# Binding a minibinder to a strand edge of an actinomycete N-acetyltransferase

A tryptophan stood midway along a β-strand of this Actinomycetes N-acetyltransferase, its backbone free to pair with a partner and its indole ring available as a hydrophobic platform. Every structure and binding outcome described here was computed, not measured.

Target sequence: MLRALRGTPAERESPLHVWACGPGGELAGGLVGHTWTAWLHVAHLWVDARHRGAGLGSRLLAEAERVARDERGCTRVRLETWDFQAPGFYRRHGYEVVCVIEDYPPGITEYTLTKRLTHEPG

Starting 90-residue minibinder: SNVFQIVTTEINYKLYIAVAIKMIGSMLEENREKLGGDYKDLLSLHEKQSKELKELLKKYEGAGEEEKKILSKVIKSRVEEHLEIKKLII

Predicted structure:
Amino acid sequence: MLRALRGTPAERESPLHVWACGPGGELAGGLVGHTWTAWLHVAHLWVDARHRGAGLGSRLLAEAERVARDERGCTRVRLETWDFQAPGFYRRHGYEVVCVIEDYPPGITEYTLTKRLTHEPG
Amino acid sequence: SNVFQIVTTEINYKLYIAVAIKMIGSMLEENREKLGGDYKDLLSLHEKQSKELKELLKKYEGAGEEEKKILSKVIKSRVEEHLEIKKLII
């Protein structure tokens, strides 16, 4: 597979960063990720506490998925999250837990989630 | 409802650094009581690495094209290192 992709854009990781600025120009949240092959990997998603509860995290995630799907041809998304980011948020956005690693680190459970991207918005 | 400007880029090192600094800073303060004695050490690490990131950004913004190629790799590595602090907070 990787040899067939040699010399194409899909062979390389391509950064995909999504930022949100509030009405006063303040940085309100951000998503840090990249695309590789047909996959979007969401590495970090952060929303400032002052702006939580208003759907900004959902909007950042949706925009990353849209760009990955519509502009880069991605068909799948993956991410890892720990207890404090609760998988419930991602499950509400169509993600499924595919791996659970207990004590990674000790006392913390790591969840791996994936989602299939479709042309129909979620 | 709030109106937010949402911007998608491949790379914006200024915003990448700002998100990393703000995310780790927010996580430290939100978990201050849970962290107890570890808070002081993690805050010190956060402040040190944030200063280094800001200095790297300043260098990057003033650099010529060849130096920018080198600095971009250093910035990416240092931002990811800074974001790894979240593993110590949870």
């Amino acid at each position: 597979m990787l040899r067939a992709l040699r010399g194409t854009p899909a062979e390389r990781e391509s950064p995909l960063h999504v930022w949100a600025c509030g009405p006063g120009g303040e940085l309100a949240g951000g998503l840090v990720g990249h695309t590789w092959t047909a996959w979007l990997h969401v590495a970090h998603l952060w929303v400032d506490a002052r702006h939580r509860g208003a759907g900004l995290g959902s909007r950042l995630l949706a925009e990353a998925e849209r760009v990955a799907r519509d502009e880069r041809g991605c068909t799948r998304v993956r991410l890892e999250t720990w207890d404090f980011q609760a998988p419930g948020f991602y499950r509400r956005h169509g993600y499924e837990v595919v791996c659970v690693i207990e004590d990674y680190p000790p006392g913390i459970t790591e969840y791996t989630l994936t989602k299939r991207l479709t042309h129909e918005p979620g | 409802s709030n109106v937010f400007q949402i911007v998608t880029t491949e790379i914006n090192y200024k915003l990448y650094i700002a998100v990393a600094i703000k995310m780790i800073g927010s996580m430290l303060e939100e978990n201050r009581e849970k962290l107890g004695g570890d808070y002081k050490d993690l805050l010190s690490l956060h402040e040190k690495q944030s200063k280094e990131l800001k200095e790297l950004l300043k260098k990057y913004e003033g650099a010529g094209e060849e130096e920018k190629k080198i600095l971009s790799k250093v910035i990416k590595s240092r931002v990811e290192e800074h974001l790894e602090i979240k593993k110590l907070i949870i």

That tryptophan was Trp19. The binder's N-terminal strand made backbone hydrogen bonds to it and to the target's His17 and Cys21, while binder Phe4 rested among target Gly22, Ala28, His51 and Leu56. The binder's first helix crossed the target's sheet, and its third reached target His44 and Trp82.

## 1. Glu10→Arg, Tyr16→Asp, Leu83→Glu

Together, Glu10→Arg, Tyr16→Asp and Leu83→Glu sharply weakened predicted affinity relative to the starting design. No reliable binding arrangement emerged. Binder Glu10 had been peripheral, but Tyr16 had covered target His17 and Val32, and Leu83 had leaned on His44. Burying carboxylates there would probably be costly, though no swap could be blamed individually.

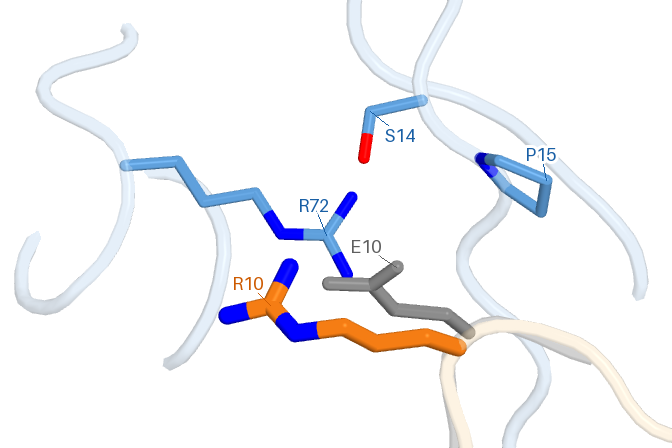
Glu10→Arg near target Ser14, Pro15 and Arg72, with the old side chain gray, the new one orange and target residues blue. The close-ups each come from a single predicted structure, whose polar contacts are dashed; the discussion ignores those that don't recur across predictions.

## 2. Tyr16→Phe, Ala18→Tyr

Set against the starting design, the Tyr16→Phe, Ala18→Tyr variant was essentially indistinguishable in modelled binding. Phe16 still covered target His17 and Val32, suggesting that the hydroxyl was dispensable. Tyr18, like the alanine, only grazed target Leu27. Neither swap was kept.

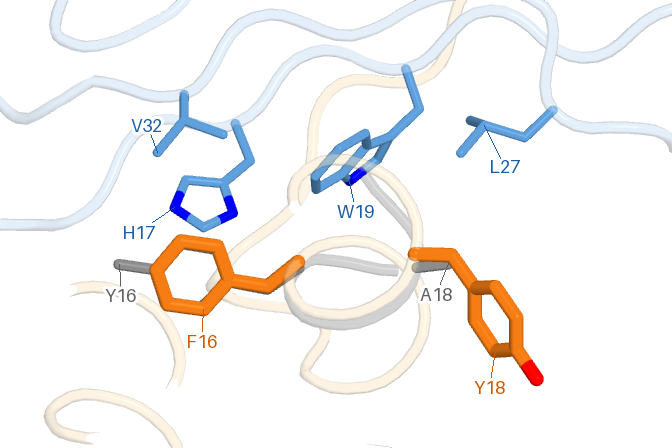
Tyr16→Phe and Ala18→Tyr with target His17, Trp19, Leu27 and Val32.

## 3. Leu83→Phe

Leu83→Phe was predicted to enhance affinity greatly over the starting design. In the binder's third helix, leucine had met target His44, whereas phenylalanine also reached Val32. The broader, flat ring probably covered this patch of sheet more completely. This variant became the current lead.

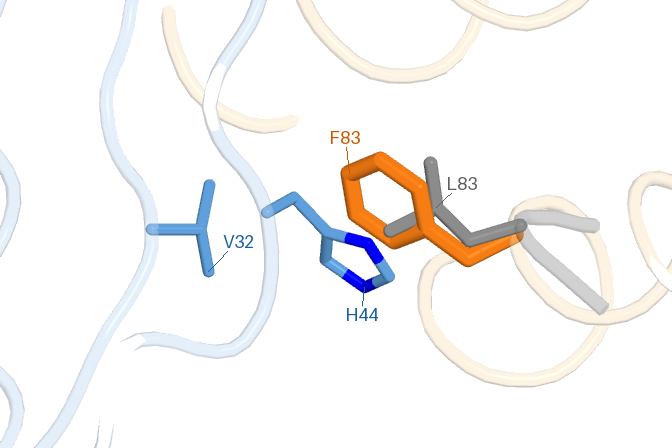
Leu83→Phe beside target Val32 and His44.

## 4. Thr8→Ser

With Thr8→Ser, the lead's predicted engagement was preserved. Serine kept this strand position's hydrogen bond to target Glu63 but, lacking the methyl group, lost contact with Val67. Elsewhere, binder Glu80 replaced Lys86 as the hydrogen-bond partner of target His44. The lead retained threonine.

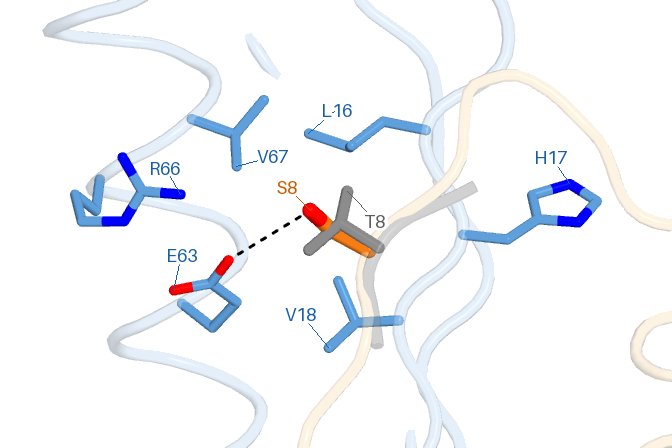
Thr8→Ser near target Val18, Glu63 and Val67.

## 5. Gln5→Asn, Lys22→Tyr, Glu30→Asp

The Gln5→Asn, Lys22→Tyr, Glu30→Asp variant lost predicted affinity against the lead and was dropped. Each position kept its partners: Asn5 paired with the backbone of target Cys21, Tyr22 lay against Leu27 and Trp46, and Asp30 formed the salt bridge to Arg52. Binder Phe4 lost a backbone hydrogen bond to target Arg59, but other contacts appeared, leaving no clear explanation.

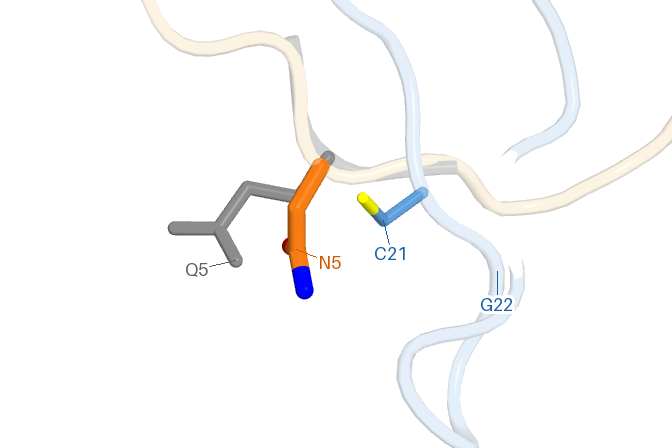
Gln5→Asn alongside target Cys21 and Gly22.

## 6. Ile6→Lys, Val7→Ser, Tyr16→Thr

Ile6→Lys, Val7→Ser and Tyr16→Thr together weakened computed affinity, so the lead stood. The binder shifted on the target. Ile6 had nestled among target Ala20, Arg59, Leu60 and Glu63, and Val7 had paired with Trp19's backbone, but their replacements merely brushed the strand. Binder Phe4 also left its pocket, while Thr16 kept the tyrosine's partners. Losing β-branched hydrophobic residues plausibly loosened the strand.

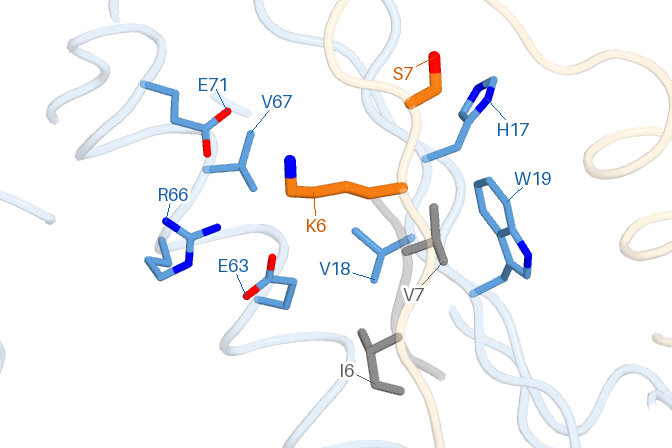
Ile6→Lys and Val7→Ser near target His17, Val18, Trp19 and Glu63, with the old binder superimposed on the new pose.

## 7. Val3→Phe, Thr8→Asp, Leu15→Gln

Against the current lead, the Val3→Phe, Thr8→Asp, Leu15→Gln variant was superior in predicted binding. Val3 had only skimmed target Pro23, but Phe3 took over Phe4's pocket at target Ala28, His51 and Leu56, along with its backbone hydrogen bond to Arg59. Binder Phe4 now paired with target Cys21. Position 8 left target Glu63 and Val67, with aspartate pairing with His17's backbone and hydrogen-bonding to Trp19. Gln15 lay against Trp19 as leucine had.

The binder's strand had apparently slid by one residue. The gain could not be assigned to any one swap, and all three were carried forward.

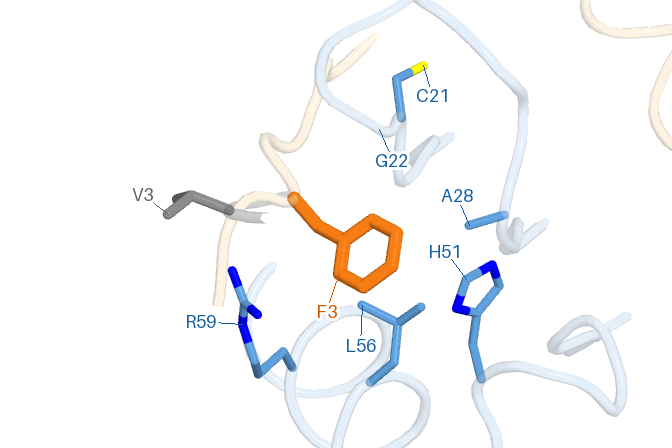
Val3→Phe among target Cys21, Gly22, Ala28, His51, Leu56 and Arg59.

## 8. Phe4→Glu

Phe4→Glu was predicted to preserve the lead's affinity and was not adopted. Glutamate gave up the ring's contacts with target Cys21 and Gly22 but kept the backbone bond to Cys21. With binder Phe3 in the pocket, position 4 seemed to contribute mainly its main chain.

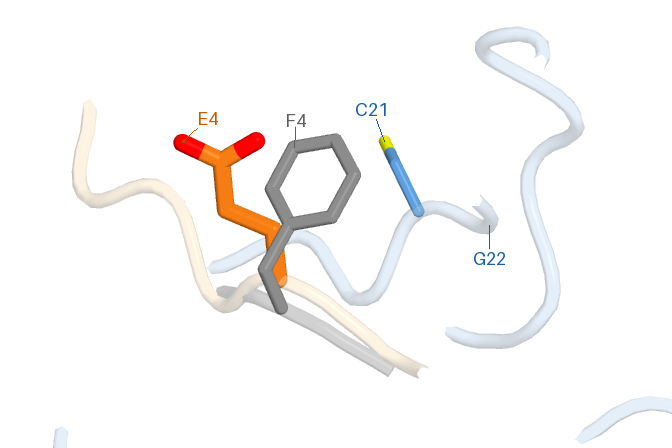
Phe4→Glu next to target Cys21 and Gly22.

## 9. Met23→Ile, Lys87→Ile, Ile90→Phe

When the lead took on Met23→Ile, Lys87→Ile and Ile90→Phe, its modelled engagement was impaired. Ile23 kept target Trp46 and added His44, and Ile87 still touched Trp82. At the binder's C-terminus, however, Phe90 held only target Ile108, where isoleucine had also met Trp82 and Pro105. The ring may have fitted that corner poorly, though it was not tested alone. The swaps were discarded.

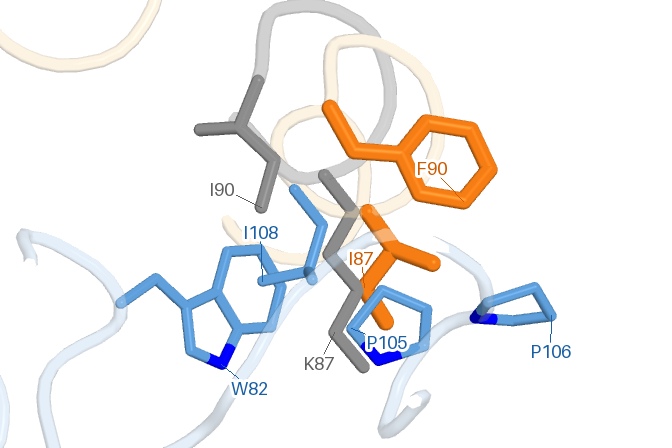
Ile90→Phe and Lys87→Ile near target Trp82, Pro105 and Ile108.

## 10. Gln5→Ile, Val19→Phe

The Gln5→Ile, Val19→Phe variant gained predicted affinity and became the current lead. Gln5 had touched target Val18 and Arg59, whereas Ile5 settled against Ala20, Arg59 and Glu63, much as Ile6 had originally. In the binder's first helix, Phe19 kept valine's contacts with target Trp19, Leu27 and Trp46 and extended to Gly30, Val32 and His44. A glycine in a sheet leaves a hollow that a ring can fill. Either swap, or both, could have helped.

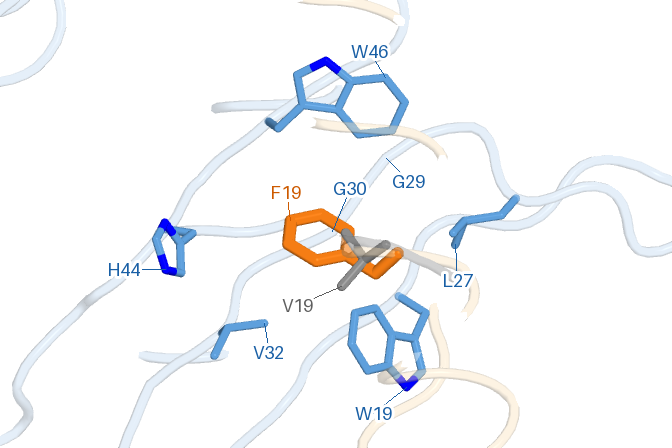
Val19→Phe over target Trp19, Leu27, Gly30, Val32, His44 and Trp46.

## 11. Ser1→Asn, Thr9→Ser, Met23→Gln

Ser1→Asn, Thr9→Ser and Met23→Gln left computed affinity about where it was, and the lead was unchanged. Position 1 had no stable contact either way. Ser9 gained a hydrogen bond to target Arg72, while Gln23 kept Trp46 but lost His44. These small changes may have offset each other.

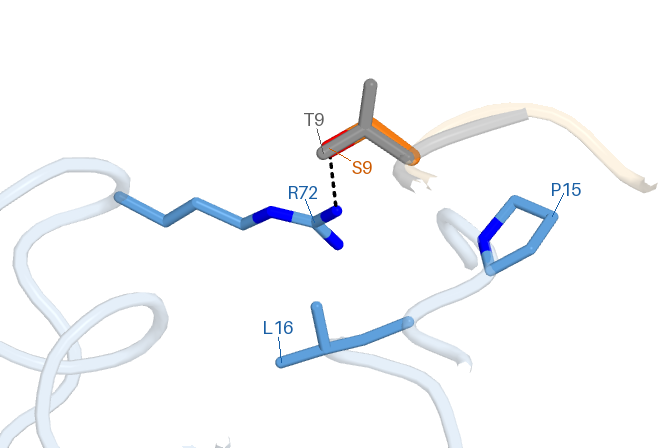
Thr9→Ser near target Pro15, Leu16 and Arg72.

## 12. Phe4→Glu, Asp8→Asn

The Phe4→Glu, Asp8→Asn variant closely matched the lead in predicted binding and did not replace it. Glu4 again kept the backbone bond to target Cys21. Asn8 reproduced aspartate's hydrogen bonds to target His17 and Trp19, so the negative charge appeared unnecessary.

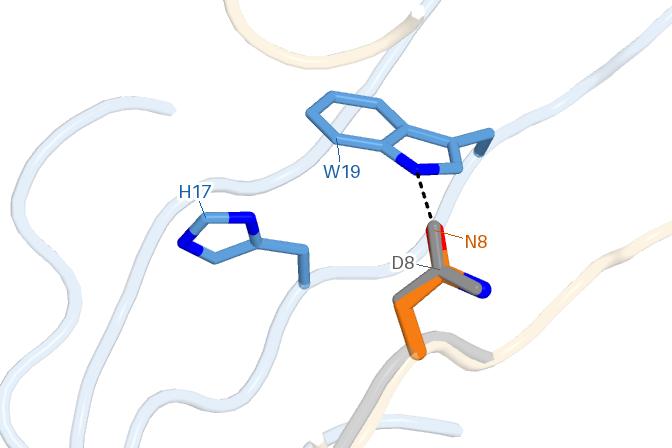
Asp8→Asn beside target His17 and Trp19.

## 13. Phe4→Leu, Val7→Ile

Phe4→Leu with Val7→Ile was expected to preserve the lead's affinity. Leu4 lost contact with target Gly22 but still paired with Cys21. Valine had touched target Val18, Glu63 and Val67, whereas Ile7 retained only Val67. The extra carbon brought no evident advantage, and neither swap was kept.

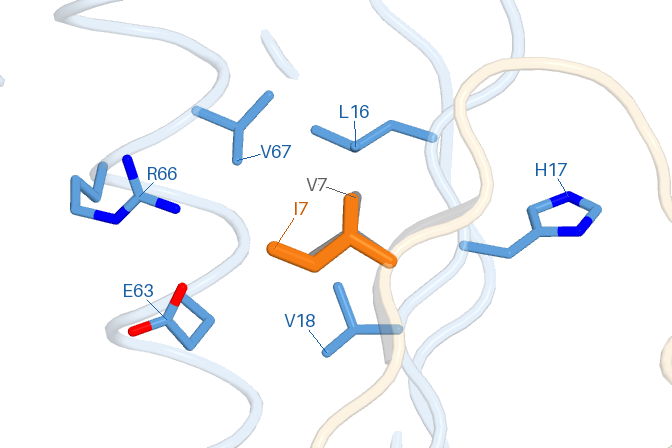
Val7→Ile near target Val18, Glu63 and Val67.

## 14. Asn2→Ile, Thr9→Leu

With Asn2→Ile and Thr9→Leu, predicted engagement held steady, and the lead stayed. Ile2 largely lost asparagine's contact with target Pro23. Leu9 made a backbone hydrogen bond to target Arg72, which threonine had only brushed. Both sat in binder loops at the rim, where added hydrophobicity apparently found little to bury.

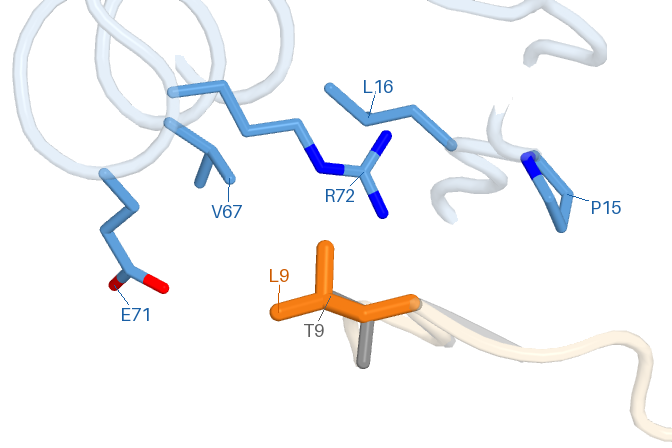
Thr9→Leu near target Pro15, Leu16 and Arg72.

## 15. Phe3→Lys, Lys22→Ser, Met23→Leu

The Phe3→Lys, Lys22→Ser, Met23→Leu variant roughly kept the lead's modelled affinity and was not carried forward. Lys3 lost target Cys21 and Gly22 but still lay against Ala28, His51 and Leu56, its aliphatic stem presumably standing in for the ring. Ser22 stayed on target Trp46, shedding both lysine's contacts with Leu27 and its potentially repulsive closeness to Arg50. Leu23 kept methionine's partners, and binder Ser26 gained a hydrogen bond to Trp46. Gains and losses may have balanced.

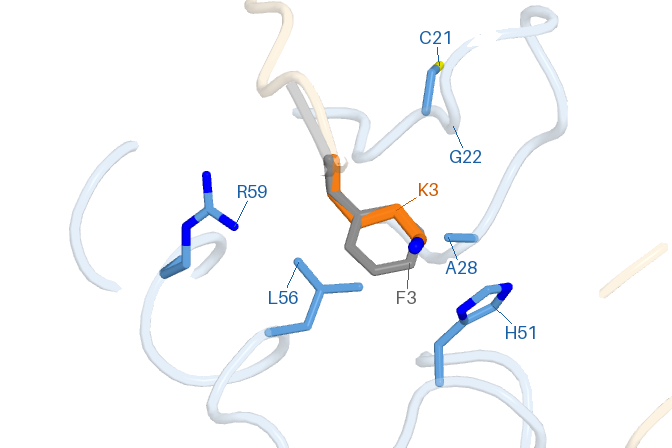
Phe3→Lys among target Ala28, His51, Leu56 and Arg59.

## 16. Asp8→Met

Asp8→Met left the lead's predicted affinity essentially as it was and was not adopted. Methionine lost the hydrogen bond to target Trp19 but kept the backbone pairing with His17, which was probably this position's main contribution.

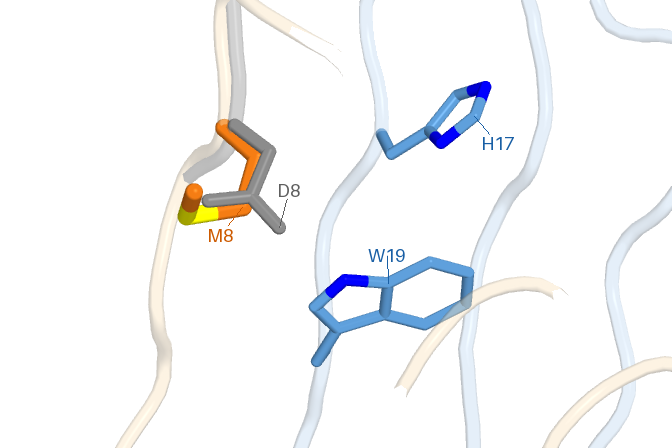
Asp8→Met beside target His17 and Trp19.

## What the target wanted

The best design overall was variant 10, carrying Val3→Phe, Gln5→Ile, Thr8→Asp, Leu15→Gln, Val19→Phe and Leu83→Phe. Its interface was modelled with confidence, and it was predicted to bind far better than the start.

Final sequence: SNFFIIVDTEINYKQYIAFAIKMIGSMLEENREKLGGDYKDLLSLHEKQSKELKELLKKYEGAGEEEKKILSKVIKSRVEEHFEIKKLII

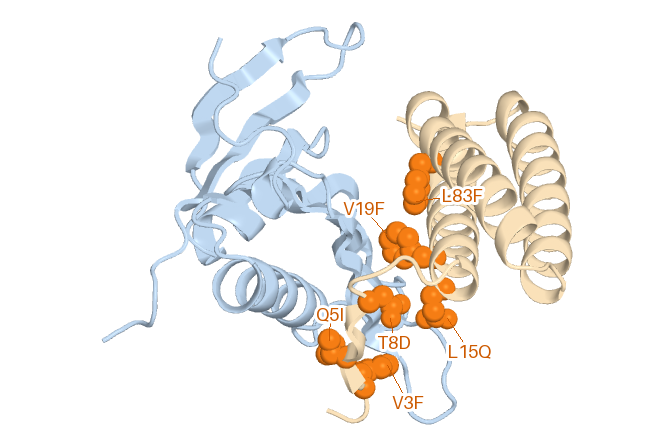
The final complex, with the target pale blue, the binder pale orange and side chains that differ from the start as orange spheres.

The predictions favored a binder strand paired through positions 4, 6 and 8 with target Cys21, Trp19 and His17, with considerable side-chain freedom at 4 and 8. They favored branched hydrophobic residues at 5 and 7, facing the target helix bearing Arg59, Glu63 and Val67. The pocket by target His51 and Leu56 accepted either a ring or lysine's long stem from position 3.

Across the sheet, the models favored aromatic cover: binder Phe19 over target Gly30 and its neighbors, Phe83 against His44, and tyrosine or phenylalanine at 16 over His17 and Val32. Only Phe83's benefit was isolated. Binder Glu30 supplied a salt bridge to target Arg52, and Ile90 met Trp82 and Pro105.

The predictions argued against carboxylates at binder positions 16 and 83 and polar replacements at 6 and 7, and more tentatively against a ring at 90, though each warning came from combined swaps. Changes at rim positions 1, 2 and 9 offered no clear predicted gain.